# Side-chain swaps in a minibinder for SecB

The target is the protein-export chaperone SecB from a Gammaproteobacteria bacterium: MARAKHASNKQIMIKKEIKAHIQIERIFLTKLEFETKNLRQGFDMKWRPKVGVEMTVSNTEIDDSEYEVSLEVKLDVALGSLDIFTVDVIQSGVFNVEDSPARQSILAAECPTILFPYAREAIDNVVIKATLPAIALAPINFREVVQRAMDENEPTVPRYTKPIVN

The starting design is a minibinder of 67 residues: SFLELFDPDDDLEVEVLKEAIIYDEENNLIIKVIMMKVTAISKDGKKRQPKYFTRLFIRKATEEDLQ

Backbone model:
Amino acid sequence: MARAKHASNKQIMIKKEIKAHIQIERIFLTKLEFETKNLRQGFDMKWRPKVGVEMTVSNTEIDDSEYEVSLEVKLDVALGSLDIFTVDVIQSGVFNVEDSPARQSILAAECPTILFPYAREAIDNVVIKATLPAIALAPINFREVVQRAMDENEPTVPRYTKPIVN
Amino acid sequence: SFLELFDPDDDLEVEVLKEAIIYDEENNLIIKVIMMKVTAISKDGKKRQPKYFTRLFIRKATEEDLQ
């Protein structure tokens, strides 16, 4: 009961409302591809990987209020300029999401939040099979990312990232 | 790869709904996000059910990103 003690009552109410509108029907893996390059050469190198990550969240209505949501995570992992491996995973789920103005936002944020730990486990599971350390992807705050994207496309207030020098 | 969800014979109508570049300070990440609606159009001109996509491109921030 202490975890959100200082959160505003409005924020607590919003989170409760969102959770009440989602029902999980099924979570399932739809794609897992793991391919190595230069792996043997990589074993001799200090493990300081550069990790490129691309995520694609998609949804499709499959019945009344029933949506299939897919989280695709693509990893490209290199040591310096040497490519070591790639992973392409699609973690999917079937969700019931009530009709509301928030439906598409929920499908883009809360649904992939539910799917993400499954995708992370699948990735790390195959990576350790190559005798490499787990990548342990940092959790992405999908709600924050979606909200910031929505806020930045209402540009009635000027934004400067750097000052202009005379 | 997300294009693989579509019939290659269809034309695609792509509408970018939202986009942003976000700095995740806690994890030192640059996140580019694009939210889009994609509608496939069959050969006879009929629009199929649209699909909604959110694509994230994530990399570790560099010193140049933060100047």

The site combines an exposed strand edge with a neighbouring helix. The binder's third strand pairs with target V53, M55, V57 and N59 through backbone hydrogen bonds, while its first two strands cover the helix around target V145 and A149. All structures and binding outcomes here are computed predictions rather than measurements. Each candidate is built from, and compared with, the working design, meaning the best so far.

## F2Y, E4L, Q49L and F53L

Together, these swaps leave predicted binding about unchanged. The three loop positions only graze the target, before and after. On the third strand, leucine 53 keeps the contact with target S58 and adds T56, and the pose shifts. The starting design stays.

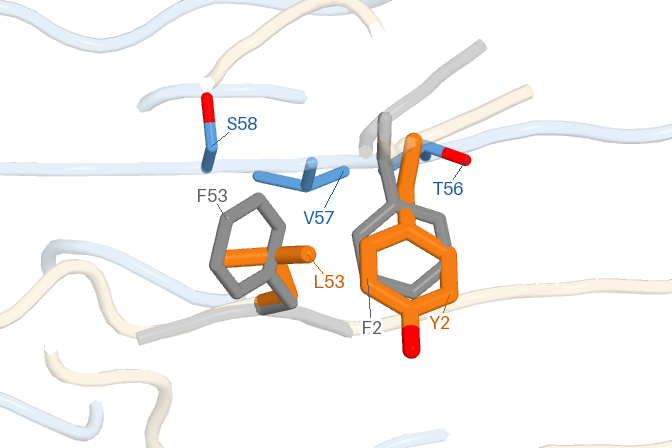
Binder swaps F53L and F2Y are shown with target T56, V57 and S58, with old side chains gray, new ones orange and target residues blue. In every panel, a dashed line is a polar contact in that particular model; some don't hold up in repeat predictions, and the text doesn't count them.

## S1G, Y52W, F53I and R55V

Predicted binding is stronger with these four swaps. At binder position 52, the broader tryptophan ring rests on target N59 as well as Q104, while isoleucine 53 preserves the contact with target S58. Glycine 1 gives up a hydrogen bond to target E72, and valine 55 a salt bridge to target E54.

Wider aromatic packing and the strand preference of isoleucine and valine may outweigh those losses, but no swap can be credited alone. This candidate becomes the working design.

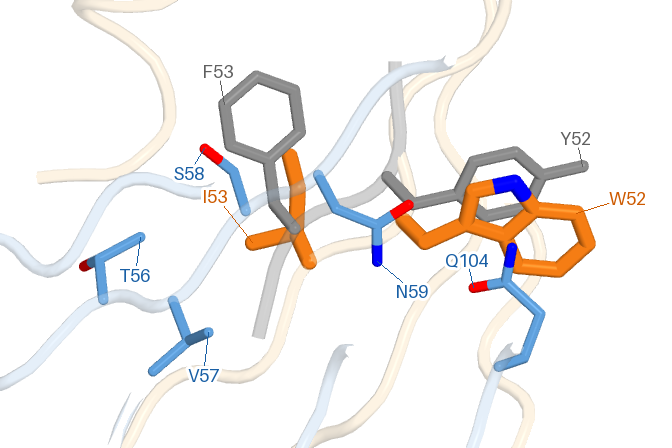
Binder swaps Y52W and F53I are shown with target T56 to N59 and Q104.

## V14F, Y23L, K51T and T54R

This combination makes predicted binding much weaker. Beforehand, binder Y23 and T54 make backbone hydrogen bonds to target R148 and V57, respectively, while the other two positions are peripheral. The candidate cannot be placed reliably, so its contacts are unknown. A long, charged arginine may suit the nonpolar surface near target V57 poorly.

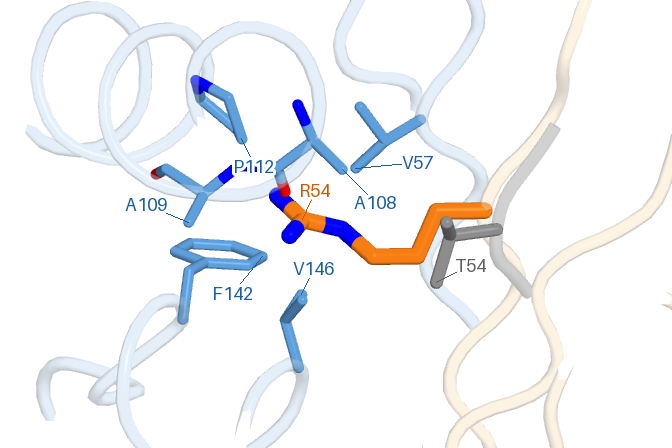
Binder swap T54R, overlaid on the earlier pose, is shown with target V57, A108, F142 and V146.

## E4Y, E15Y, P50L and W52N

Predicted binding is greatly reduced by this set. Binder asparagine 52 hydrogen-bonds to target Q104 but lacks the tryptophan's packing, and binder I53 loses its contact with target S58. Neither new tyrosine engages steadily, and leucine 50 keeps the backbone bond to target T60. Losing the ring is a plausible cause, though it is not isolated.

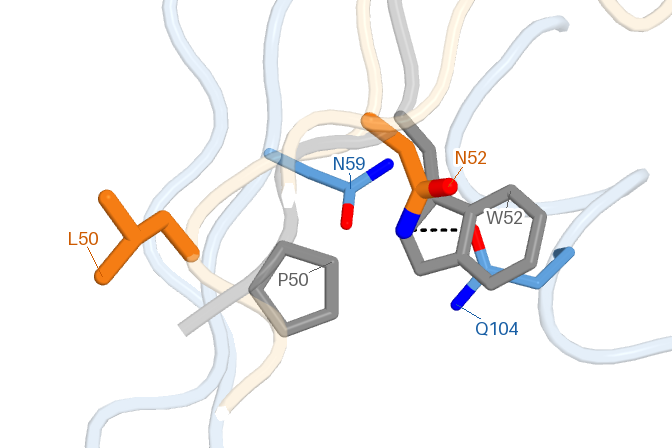
Binder swaps W52N and P50L appear with target N59 and Q104.

## F2I, I22V, L29Q and L56F

With these swaps, predicted binding is weaker. The binder adopts a different pose, with position 56 lying against target E54 and T56 instead of M55 and F142. Isoleucine 2 reaches target A136, valine 22 leaves the target helix, and glutamine 29 has no lasting partner. Phenylalanine may be too bulky for the leucine's place, although any of the four could contribute.

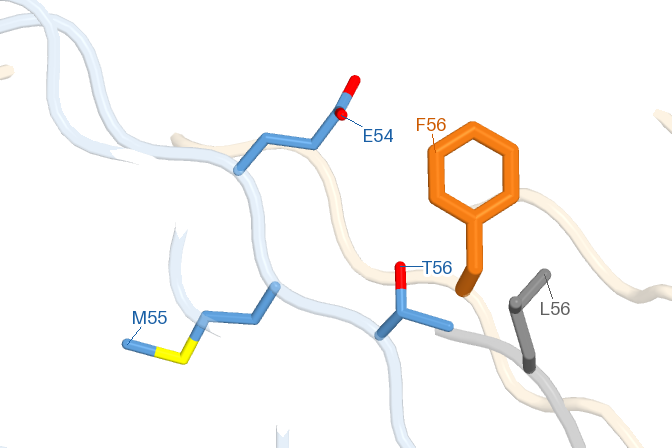
Binder swap L56F is shown with target E54, M55 and T56, with the old binder overlaid on the new pose.

## L56V

On its own, L56V leaves predicted binding much weaker. Valine keeps the backbone bond to target M55 but loses the side-chain packing against M55 and F142, and the pose shifts. One carbon shorter than leucine, it probably cannot reach this hydrophobic patch.

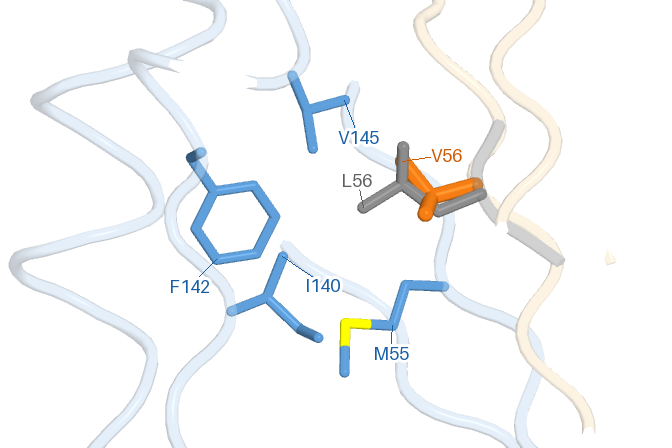
Binder swap L56V appears with target M55, I140, F142 and V145.

## F2N

F2N, in the binder's N-terminal loop, reduces predicted binding. The phenylalanine only brushes target T56, and asparagine makes no stable contact. Binder L56 also loses touch with target F142, so the effect may be indirect.

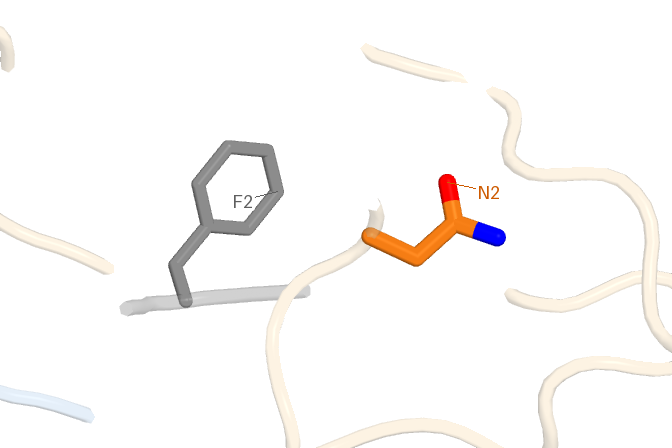
Binder swap F2N is shown with the old binder overlaid on the new pose.

## L12D

Predicted binding is weaker with L12D, on the binder's first strand. A marginal contact with target T161 disappears, the pose shifts, and binder I21 meets target Y160. These contacts explain little, though aspartate is a poor strand former and may unsettle the sheet.

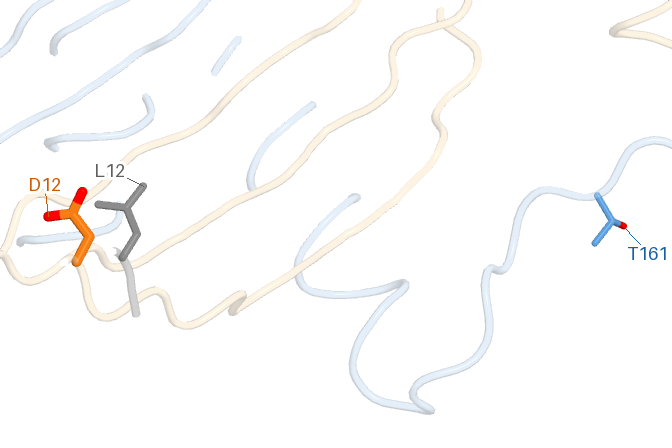
Binder swap L12D is shown with target T161.

## F57Y

F57Y leaves predicted binding essentially unchanged. Either ring at this third-strand position lies against target E54, and the added hydroxyl finds no new partner. The working design keeps phenylalanine.

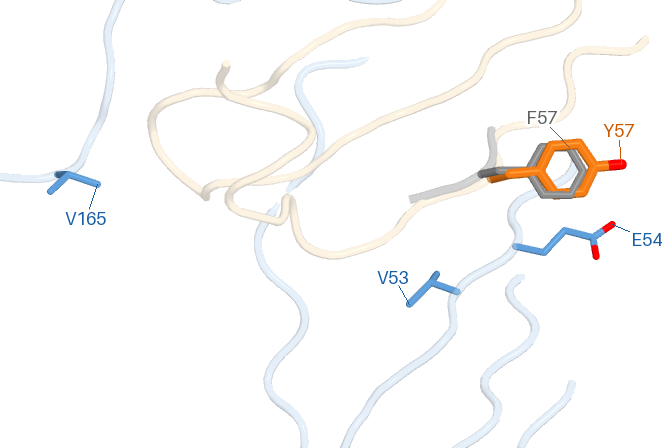
Binder swap F57Y appears with target V53, E54 and V165.

## L5F

With L5F, predicted binding is improved. Leucine in this binder loop merely skims target S58, whereas phenylalanine covers T56, S58, S70, E72 and I90 on the target's sheet. The small serine and threonine side chains plausibly leave room for a flat ring. Although binder M35 loses its contact with target V146, the swap is carried into the working design.

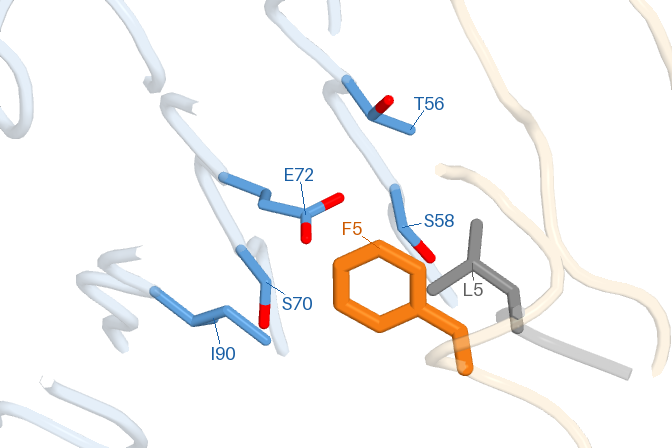
Binder swap L5F is shown with target T56, S58, S70, E72 and I90.

## K32Y, V33F, W52Y and L56I

Predicted binding is far weaker for this candidate. On the binder's second strand, position 32 stays out of contact, while phenylalanine 33 extends its packing from target V145 to V146 and A149. On the third, tyrosine 52 loses the tryptophan's packing and isoleucine 56 trades target M55 for F142. Binder I58 also comes away from target M55.

Extra contact with the helix seems not to offset losses along the paired strand, though the four effects cannot be separated.

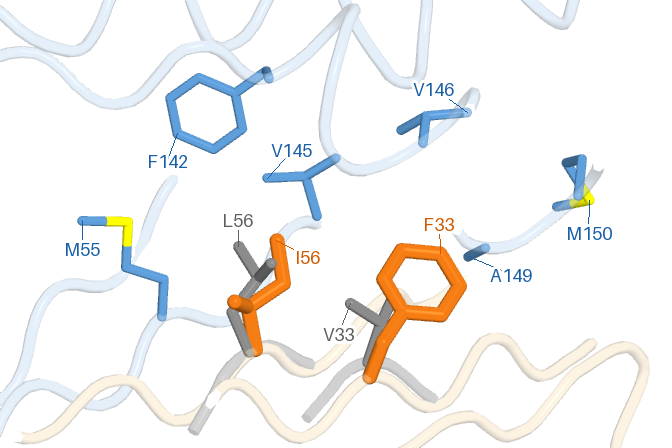
Binder swaps L56I and V33F appear with target M55, F142, V145, V146 and A149.

## I22V

I22V alone makes little difference to predicted binding. Valine on the binder's first strand still meets target V145 and R148, and binder I31 now touches V145 too, perhaps making up for the missing carbon. Isoleucine is retained.

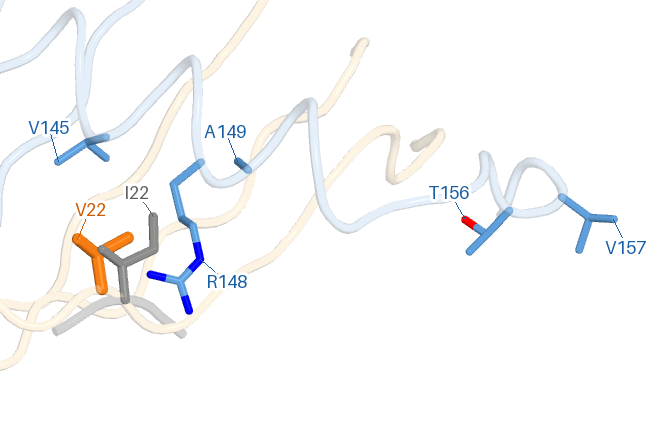
Binder swap I22V is shown with target V145, R148 and A149.

## I53K

I53K sharply reduces predicted binding. Lysine still lies against target S58, but binder F5 loses its packing on target T56, S58 and E72. The likely cost is to this neighbour: a nonpolar residue at 53 may help seat the ring in a way that a flexible, charged one cannot.

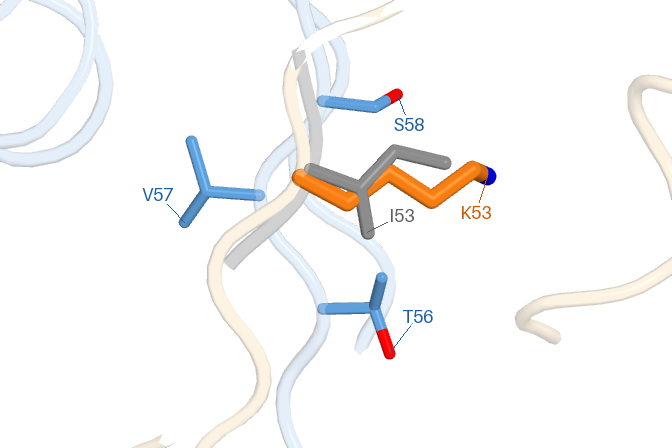
Binder swap I53K appears with target T56, V57 and S58.

## T54I

Predicted binding stays about level with T54I. Isoleucine preserves the backbone bond to target V57 and adds a nonpolar contact with target A108, while binder V33 and M35 touch more of the target helix. Why the added contacts bring no gain is unclear, and the swap is not kept.

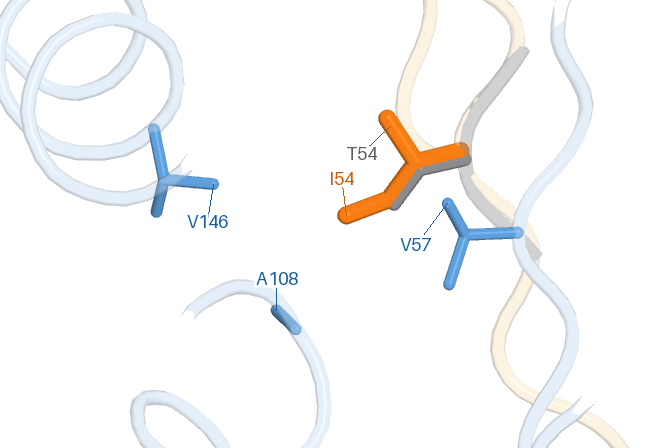
Binder swap T54I is shown with target V57, A108 and V146.

## F5T

F5T gives weaker predicted binding. The small, polar threonine holds none of the ring's contacts with the target sheet, supporting the inference that this patch favors a broad side chain.

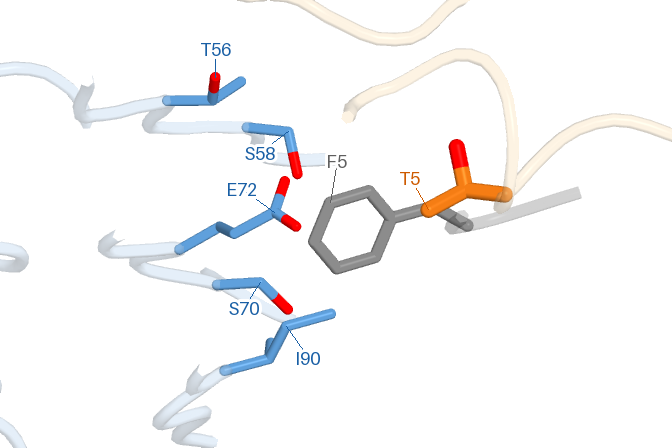
Binder swap F5T appears with target T56, S58, S70, E72 and I90.

## F5M, K32R, L56R and F57D

Predicted binding is greatly reduced when these swaps are combined. No reliable pose emerges, so only the old contacts offer clues. Binder K32 has no steady partner to lose, but the other swaps remove the ring from the target sheet, put a charge where leucine meets target M55, and set an acid where phenylalanine meets target E54. Any of these could be costly.

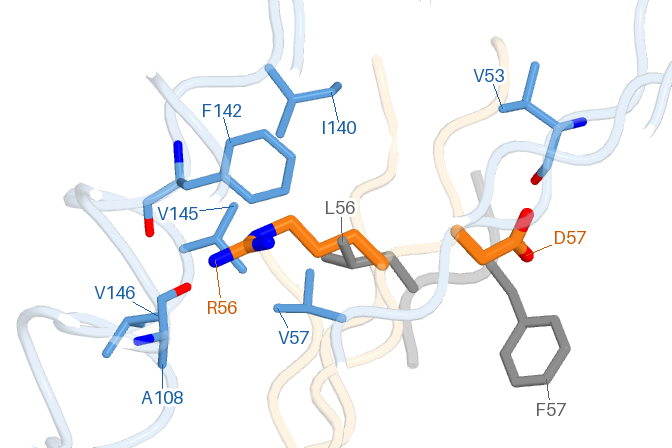
Binder swaps L56R and F57D, overlaid on the earlier pose, are shown with target V53, V57, I140 and F142.

## The design with S1G, L5F, Y52W, F53I and R55V

The best design overall carries these five swaps, and its predicted binding is much stronger than that of the starting design.

Its sequence is: GFLEFFDPDDDLEVEVLKEAIIYDEENNLIIKVIMMKVTAISKDGKKRQPKWITVLFIRKATEEDLQ

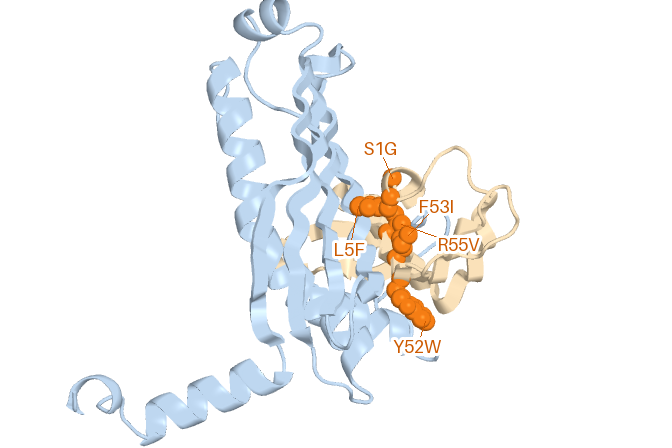
The whole complex shows the target in pale blue and the binder in pale orange, with side chains that differ from the start as orange spheres.

## What SecB wants from a binder

The predictions favor a strand that pairs with target V53 to N59 through binder positions 52, 54, 56 and 58, backed by well-fitted side chains. Leucine is preferred at 56, where it joins binder I58 against target M55. Tryptophan appears to suit 52, though it is only tested alongside other swaps. Phenylalanine is favored at binder position 5, covering the target sheet, with a nonpolar neighbour at 53. Modest nonpolar side chains at binder positions 20, 22 and 33 cover the target helix.

The swaps I22V, T54I and F57Y are tolerated without predicted gain. The predictions argue against shortening binder L56, placing lysine at 53, or exchanging the hydrophobic residues at 2, 5 and 12 for small polar or charged ones.